Client: How does a small helical binder hold a surface where greasy patches lie right beside charged side chains? My target is a bacterial ABM domain-containing protein.

Target: MFARIVSMQLKPNKSSDFHQLFEKKLLPVLRKQKGFKDEMLFEVAGGPEVMAISIWESREHAEDYARDAYPAVLEDIEGMIEKTPAVKTYLLAYSTFHKWRGPAMFPAQSPNMTPAPGVGGG

Starting binder: NDPFDDALVTREEILELVRRLKAQEPRVAGDETERQALYAAYYRFRKRLGKRVTIRDMARLARRVARLSSLDGGIAMRLVRALRARRRAAA

This is the structural model for those sequences.
């Protein structure tokens, strides 16, 4: 799996507007994307810094989102942020929350488990 | 305020600008943030297909998308300037 990390700083007094847009529009867009697994939104307490982390089944799925859907997302949030968000991608090497496939040389620690619908997003 | 800038841009001219923007992808291949700025430029210019868009509108849009990039945000501005120059030479 791949993580796409988007780091941004909100303009003053935009946190509530951003959270409403995130919940009402941005999450529905993400849920419709092929290979979407999860989305996490992180904030600095009392600060303007926000980090959105999306989890994707593959590098290709994250790239399809980046090319085909994210430009519209960026346009929607542009009035709420101080500058263009920084973007980085990482291989998801380990997660205690998402079913991680791990290296083939290590057997799973328990009988085969598949992600339940509420545990890992698509 | 140049009245020549009130001339409408054709669909083909917008598509040509988008194609030349896409030709910039190799320059940003190693920079995720700049790749996203370039994708944002594609999206914003493609949204103008089928709309009444003047040379002035294209120049305004090119200035806005230039702020998304720290490497070569001027490419869209140069492409719109070239469009304007070709139109003047044909007049």
């Amino acid at each position: 799996m791949f993580a796409r990390i988007v780091s941004m700083q909100l303009k003053p007094n935009k946190s509530s507007d951003f959270h409403q847009l995130f919940e009402k529009k941005l999450l529905p867009v993400l849920r419709k994307q092929k290979g979407f697994k999860d989305e996490m939104l992180f904030e600095v307490a009392g600060g303007p810094e926000v980090m959105a982390i999306s989890i994707w089944e593959s590098r290709e799925h994250a790239e399809d989102y980046a090319r085909d859907a994210y430009p519209a997302v960026l346009e929607d949030i542009e009035g709420m942020i101080e500058k263009t968000p920084a973007v980085k991608t990482y291989l998801l090497a380990y997660s205690t929350f998402h079913k991680w496939r791990g290296p083939a040389m290590f057997p799973a620690q328990s009988p085969n488990m598949t992600p339940a619908p509420g545990v890992g997003g698509g | 305020n140049d009245p020549f800038d009130d001339a409408l841009v054709t669909r083909e001219e917008i598509l040509e600008l988008v194609r030349r923007l896409k030709a910039q992808e190799p320059r940003v291949a190693g920079d995720e943030t700049e790749r996203q700025a370039l994708y944002a430029a594609y999206y914003r210019f493609r949204k103008r297909l089928g709309k009444r868009v003047t040379i002035r509108d294209m120049a305004r849009l090119a200035r806005r998308v230039a702020r998304l990039s720290s490497l070569d945000g001027g490419i869209a501005m140069r492409l719109v300037r070239a469009l304007r120059a070709r139109r003047r030479a044909a007049a």

Consultant: It has to cover the nonpolar parts without stranding the polar ones. The binder's second helix lies across target helices and strands, with support from its third. Nothing here is assayed: every structure and effect on binding is a model's prediction. Each mutant is compared with the template, the best design so far, and all mutations are in the binder.

Client: What does Gln36→Asn do?

Consultant: It is predicted to improve binding, and becomes the template. This second-helix residue keeps its hydrogen bond to target Arg4 and its packing against Tyr70 and Val87, but lets go of Ala66. Binder Tyr39 gains a hydrogen bond to target Arg67. The shorter amide may fit the space more comfortably.

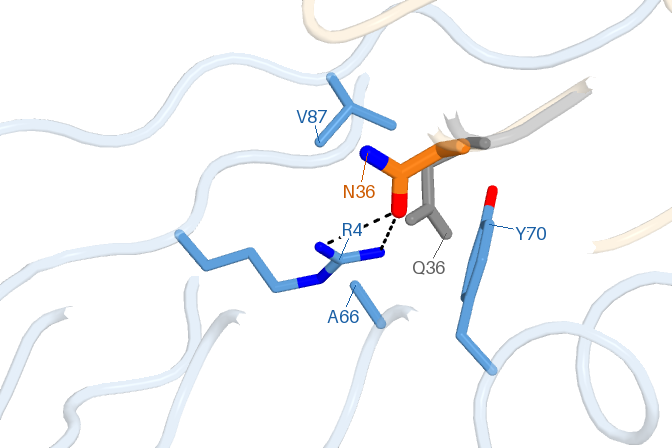
Gln36→Asn near target Arg4, Ala66, Tyr70 and Val87, with the old side chain gray, the new one orange and target residues blue. Each close-up shows one of several predicted models, with close polar atoms joined by dashes; some don't hold up in repeat predictions, and the text doesn't count them.

Client: And Tyr39→Glu, Ala40→Ser and Leu83→Val together?

Consultant: Predicted affinity falls sharply. Tyr39 hydrogen-bonded to target Glu63 and Arg67 and covered Ala66; glutamate merely rests against Arg67. Binder Arg35 also loses its salt bridge to Glu63. Ser40 touches target Pro71, while position 83, in the fourth helix, stays off the interface. Losing the ring is a plausible cause, though not isolated here.

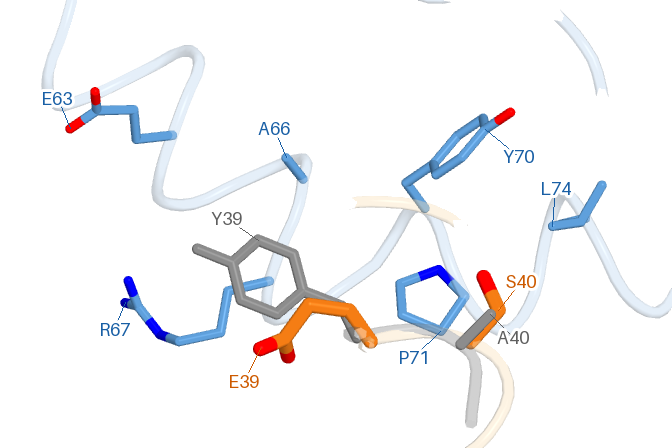
Tyr39→Glu and Ala40→Ser, with target Glu63, Ala66, Arg67 and Pro71.

Client: What about Glu32→Ser, Asn36→Lys and Lys47→Glu?

Consultant: This is a far poorer predicted binder, with no reliable placement on the target. In the template's arrangement, Lys36 would face target Arg4, and Glu47 would face its former salt-bridge partner, Glu75. Either repulsion could contribute.

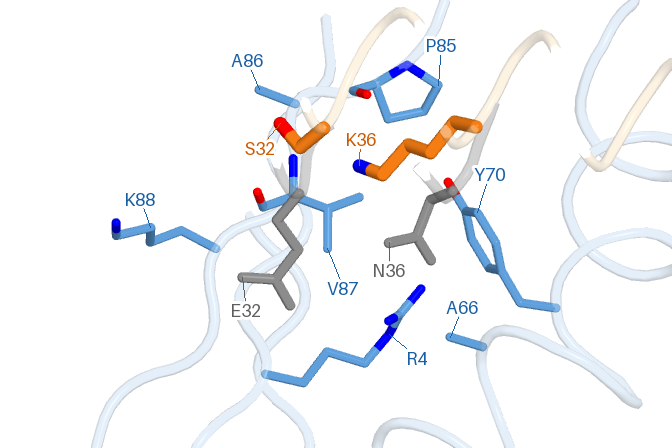
Glu32→Ser and Asn36→Lys overlaid on the template's pose, near target Arg4, Tyr70 and Val87.

Client: Glu32→Ala alone?

Consultant: It is predicted to be tolerated, without a gain, so the template stays. Glutamate lay along the target strand from Val87 to Thr89, hydrogen-bonding to Thr89. Alanine touches only Val87, but binder Thr33 gains a backbone-to-backbone hydrogen bond there. That, or relief from the nearby negative charge of target Glu63, may compensate.

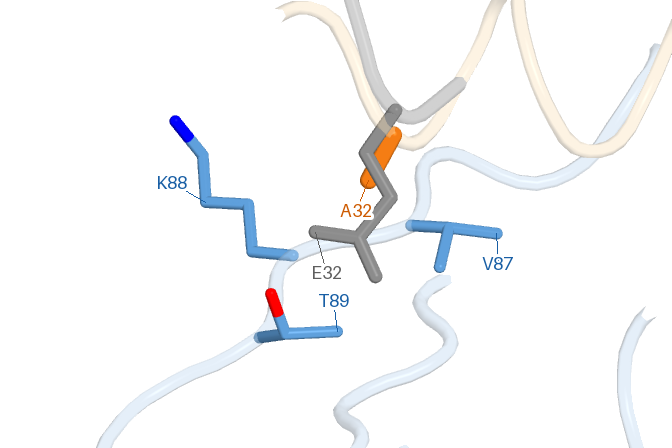
Glu32→Ala beside target Val87, Lys88 and Thr89.

Client: How about Asn36→Gln, Tyr39→Phe and Ala40→Ile?

Consultant: The modelled interface deteriorates greatly. Gln36 still reaches target Arg4 but leaves Val87, Phe39 lacks the hydroxyl for hydrogen bonding, and Ile40 meets target Leu74. Binder Thr33 loses its hold on target Ala86 and Val87. Added bulk may displace the helix, but the mutations cannot be judged separately.

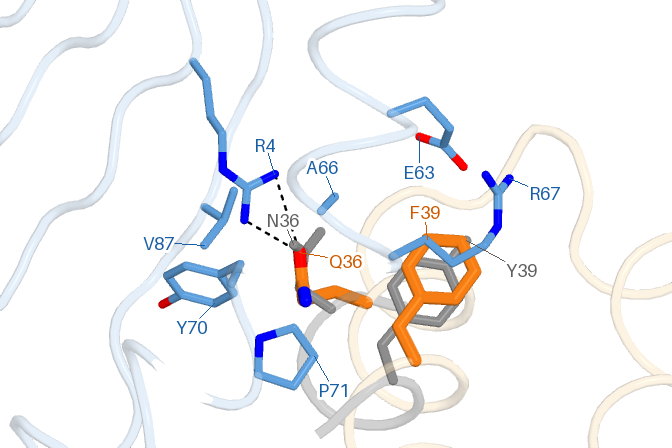
Tyr39→Phe and Asn36→Gln, with target Arg4, Glu63, Arg67 and Tyr70.

Client: Asn36→Tyr?

Consultant: It is predicted to impair binding severely. The ring lies against target Arg4, Ala66, Tyr70 and Val87, but the hydrogen bond to Arg4 disappears. Extra packing apparently cannot replace a well-placed polar partner for that arginine.

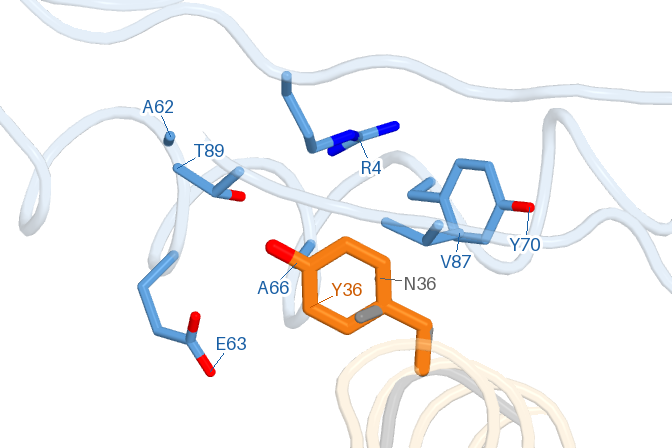
Asn36→Tyr among target Arg4, Ala66, Tyr70 and Val87.

Client: What happens with Ala37→Thr?

Consultant: Predicted affinity is essentially unchanged. Alanine had no lasting contact, and threonine only grazes Thr84 in a target loop. Binder Tyr39 loses its hydrogen bond to target Arg67, seemingly at little cost. The template keeps alanine.

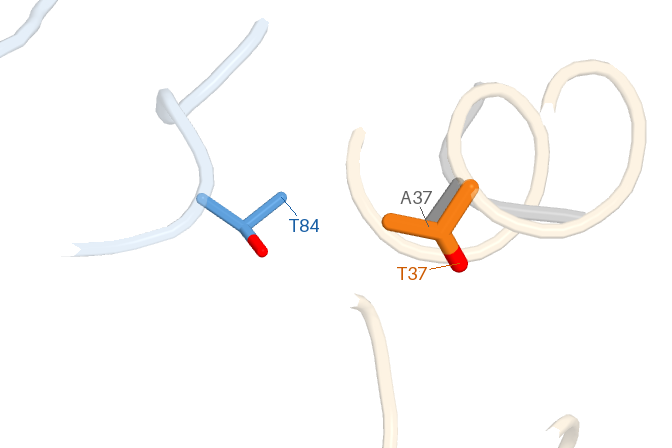
Ala37→Thr near target Thr84.

Client: And Leu68→Phe?

Consultant: The modelled interface is about as good as before. This third-helix residue retains its backbone hydrogen bond to target Thr84 and adds packing against Glu78, Ile81, Lys83 and Thr84. Binder Arg44 gains a salt bridge to target Glu75. The contacts don't explain why no benefit follows, and leucine stays.

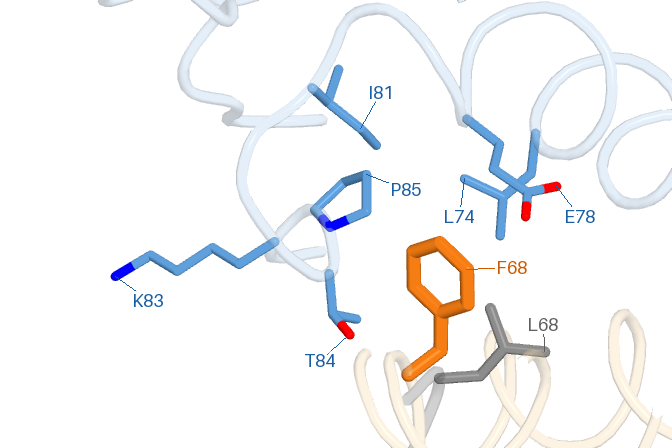
Leu68→Phe with target Glu78, Ile81, Lys83 and Thr84.

Client: Take Glu32→Asn, Asn36→Gly and Tyr43→Phe.

Consultant: The combination is predicted to be very damaging, and its docking is uncertain. Glycine leaves no side chain for target Arg4 and tends to loosen helices, while Phe43 cannot make tyrosine's hydrogen bond to target Glu75. Position 32 tolerated alanine, so the other changes look more suspect.

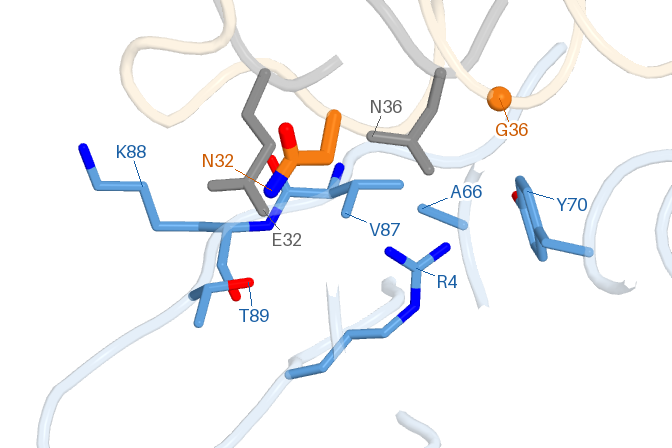
Glu32→Asn and Asn36→Gly overlaid on the template's pose, near target Arg4, Val87 and Thr89.

Client: Arg35→Lys?

Consultant: Predicted binding holds level, and the mutation is not carried forward. Lysine preserves the salt bridge to target Glu63, although binder Tyr39 loses its hydrogen bond to target Arg67. Either positive side chain seems to serve.

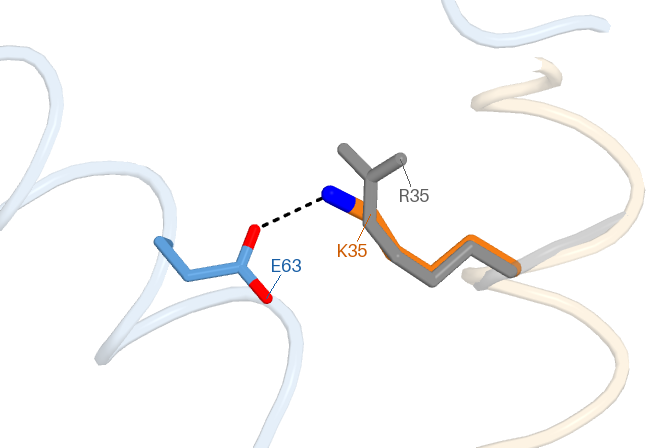
Arg35→Lys beside target Glu63.

Client: What about Ala40→Val?

Consultant: Predicted affinity falls. Alanine just brushed target Pro71 and Leu74; valine presses on both and on Tyr70, while binder Tyr43 loses its packing against target Glu75. The helices probably sit too close here for a branched side chain, which also suits a helix less well.

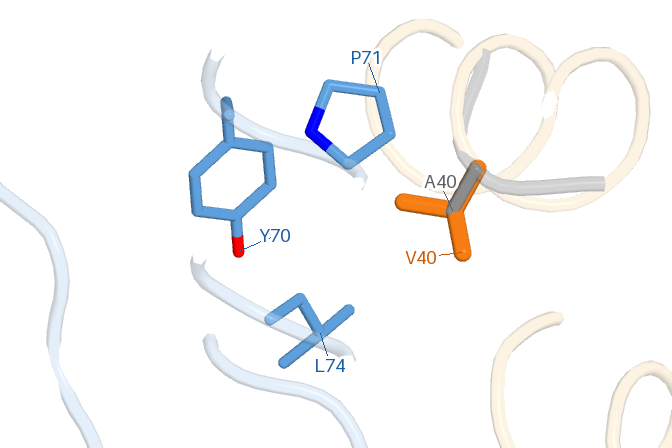
Ala40→Val against target Tyr70, Pro71 and Leu74.

Client: And Leu79→His?

Consultant: This is a better predicted binder, and becomes the template. Neither side chain at this fourth-helix position has lasting contact with the target, but binder Leu68 now packs against target Leu74. An indirect adjustment of the helices is possible; the contacts do not establish the cause.

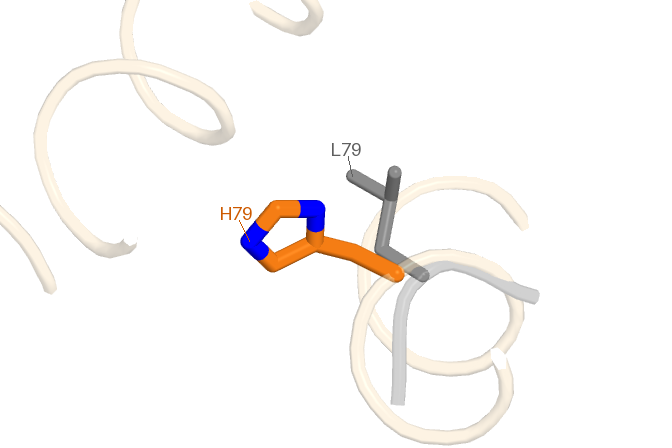
Leu79→His, with no target residue near enough to draw.

Client: How does Leu68→Phe fare on this template?

Consultant: Again, predicted affinity hardly moves. The ring keeps contact with target Leu74 and spreads over Glu78, Ile81 and Thr84, and binder Arg44 pairs with target Glu75. However, the backbones of binder residues 67 and 68 lose their hydrogen bonds to Thr84. Gains and losses may cancel, and leucine remains.

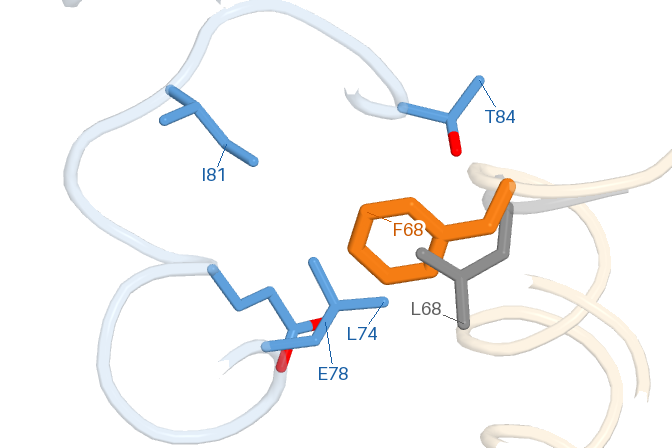
Leu68→Phe with target Leu74, Glu78, Ile81 and Thr84.

Client: Glu32→Lys, Tyr39→Phe and Tyr43→Gly?

Consultant: They are predicted to impair binding greatly, leaving no trustworthy pose. Gly43 removes the ring covering target Pro71 and Ala72, Phe39 drops the hydroxyl, and Lys32 brings positive charge toward target Arg4 and Lys88. Any of these might matter.

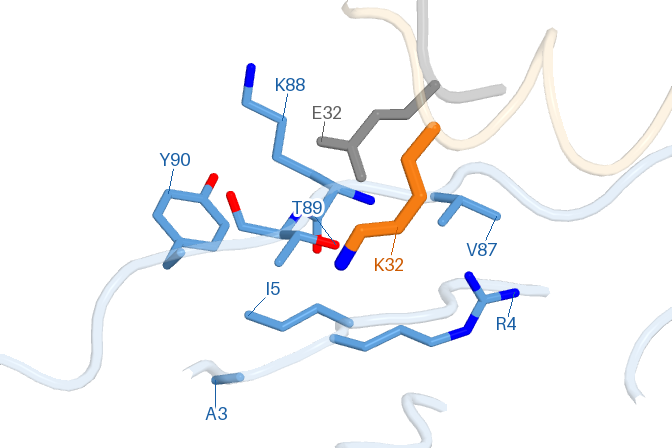
Glu32→Lys overlaid on the template's pose, near target Arg4, Val87, Lys88 and Thr89.

Client: What does Asn36→Met do?

Consultant: The modelled interface deteriorates. Methionine packs against target Ala66, Tyr70 and Val87 but, like tyrosine, makes no hydrogen bond to Arg4. Binder Leu68 gains packing on target Thr84, while binder Arg67 loses its backbone bond there. The result again suggests that Arg4 needs a polar partner.

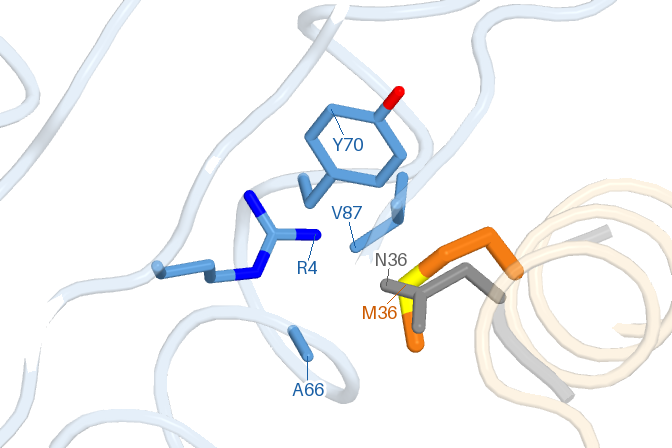
Asn36→Met among target Arg4, Ala66, Tyr70 and Val87.

Client: And Thr33→Ile, Arg35→Met and Leu68→Thr?

Consultant: Predicted affinity drops steeply, and the binder's placement is unresolved. Isoleucine lacks the hydroxyl Thr33 can offer the backbone of target Val87, methionine cannot form a salt bridge with Glu63, and Thr68 has less reach toward Leu74. Their separate costs are unknown.

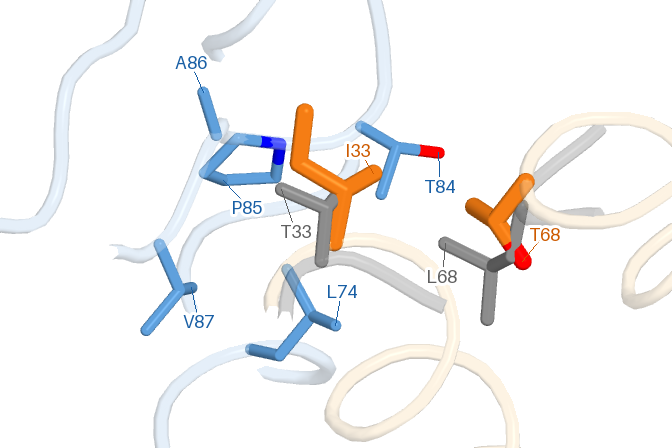
Thr33→Ile and Leu68→Thr overlaid on the template's pose, near target Leu74, Thr84, Ala86 and Val87.

Client: Tyr39→Gln?

Consultant: That alone is predicted to be highly damaging. Glutamine touches target Arg67 but gives up the hydrogen bonds and the packing on Glu63 and Ala66, and binder Arg35 loses its salt bridge. As with glutamate, a flexible polar chain seems a poor substitute for tyrosine's broad ring and hydroxyl.

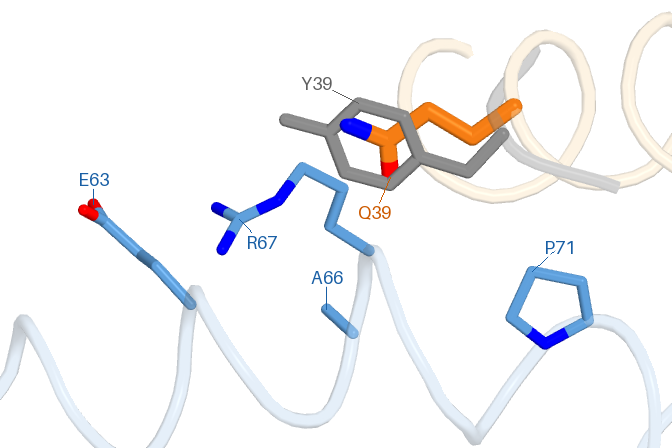
Tyr39→Gln beside target Glu63, Ala66 and Arg67.

Client: What about Asn36→Asp, Tyr42→Met and Gly50→Asn?

Consultant: Together they are predicted to be advantageous, and all are carried forward. Asp36 turns the hydrogen bond with target Arg4 into a salt bridge, keeping Tyr70 but leaving Val87. Met42 and the loop residue Asn50 make no lasting target contact. Binder Arg35 and Tyr39 both disengage from target Glu63, and Arg35 now sits near the like-charged Arg4. The new salt bridge is the likeliest source of the gain, but no mutant isolates it.

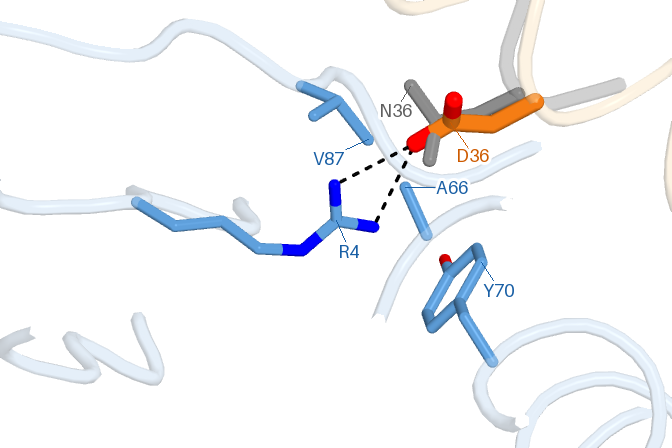
Asn36→Asp with target Arg4, Ala66, Tyr70 and Val87.

Client: Which design comes out best overall?

Consultant: That one, which differs from the start by Gln36→Asp, Tyr42→Met, Gly50→Asn and Leu79→His. It is a far better predicted binder than the starting design, with a confidently modelled interface.

Final binder: NDPFDDALVTREEILELVRRLKAQEPRVAGDETERDALYAAMYRFRKRLNKRVTIRDMARLARRVARLSSLDGGIAMRHVRALRARRRAAA

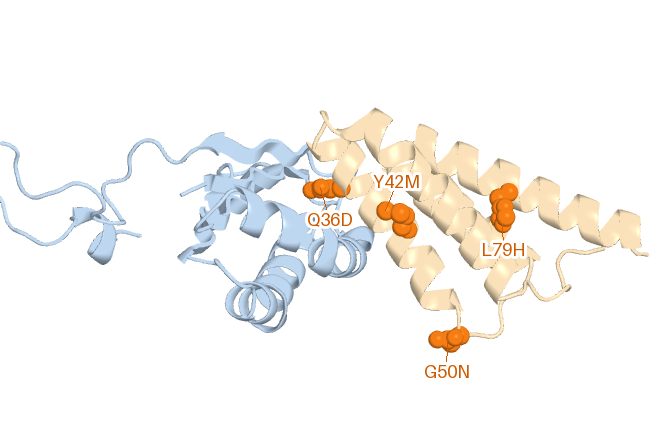
The whole final complex, with the target pale blue, the binder pale orange and side chains that differ from the start as orange spheres.

Client: So what does this target want from a binder?

Consultant: The predictions favor a short polar side chain at binder position 36, asparagine or probably aspartate, facing target Arg4. They favor tyrosine at 39, over target Ala66 and Arg67, and a small residue at 40, beside Pro71.

Around that core, the best model has binder Thr33 bonding to the target strand, Tyr43 covering Pro71 and Ala72, and Leu68 against Leu74. Binder Arg44 and Arg64 pair with target Glu78, and Lys47 with Glu75. These roles rest mainly on modelled contacts, without single mutations removing them. Positions 32, 35, 37 and 68 have some latitude.

The predictions argue against large hydrophobic side chains at 36, flexible polar replacements at 39 and branched bulk at 40. Touching more of this target does not by itself raise predicted affinity.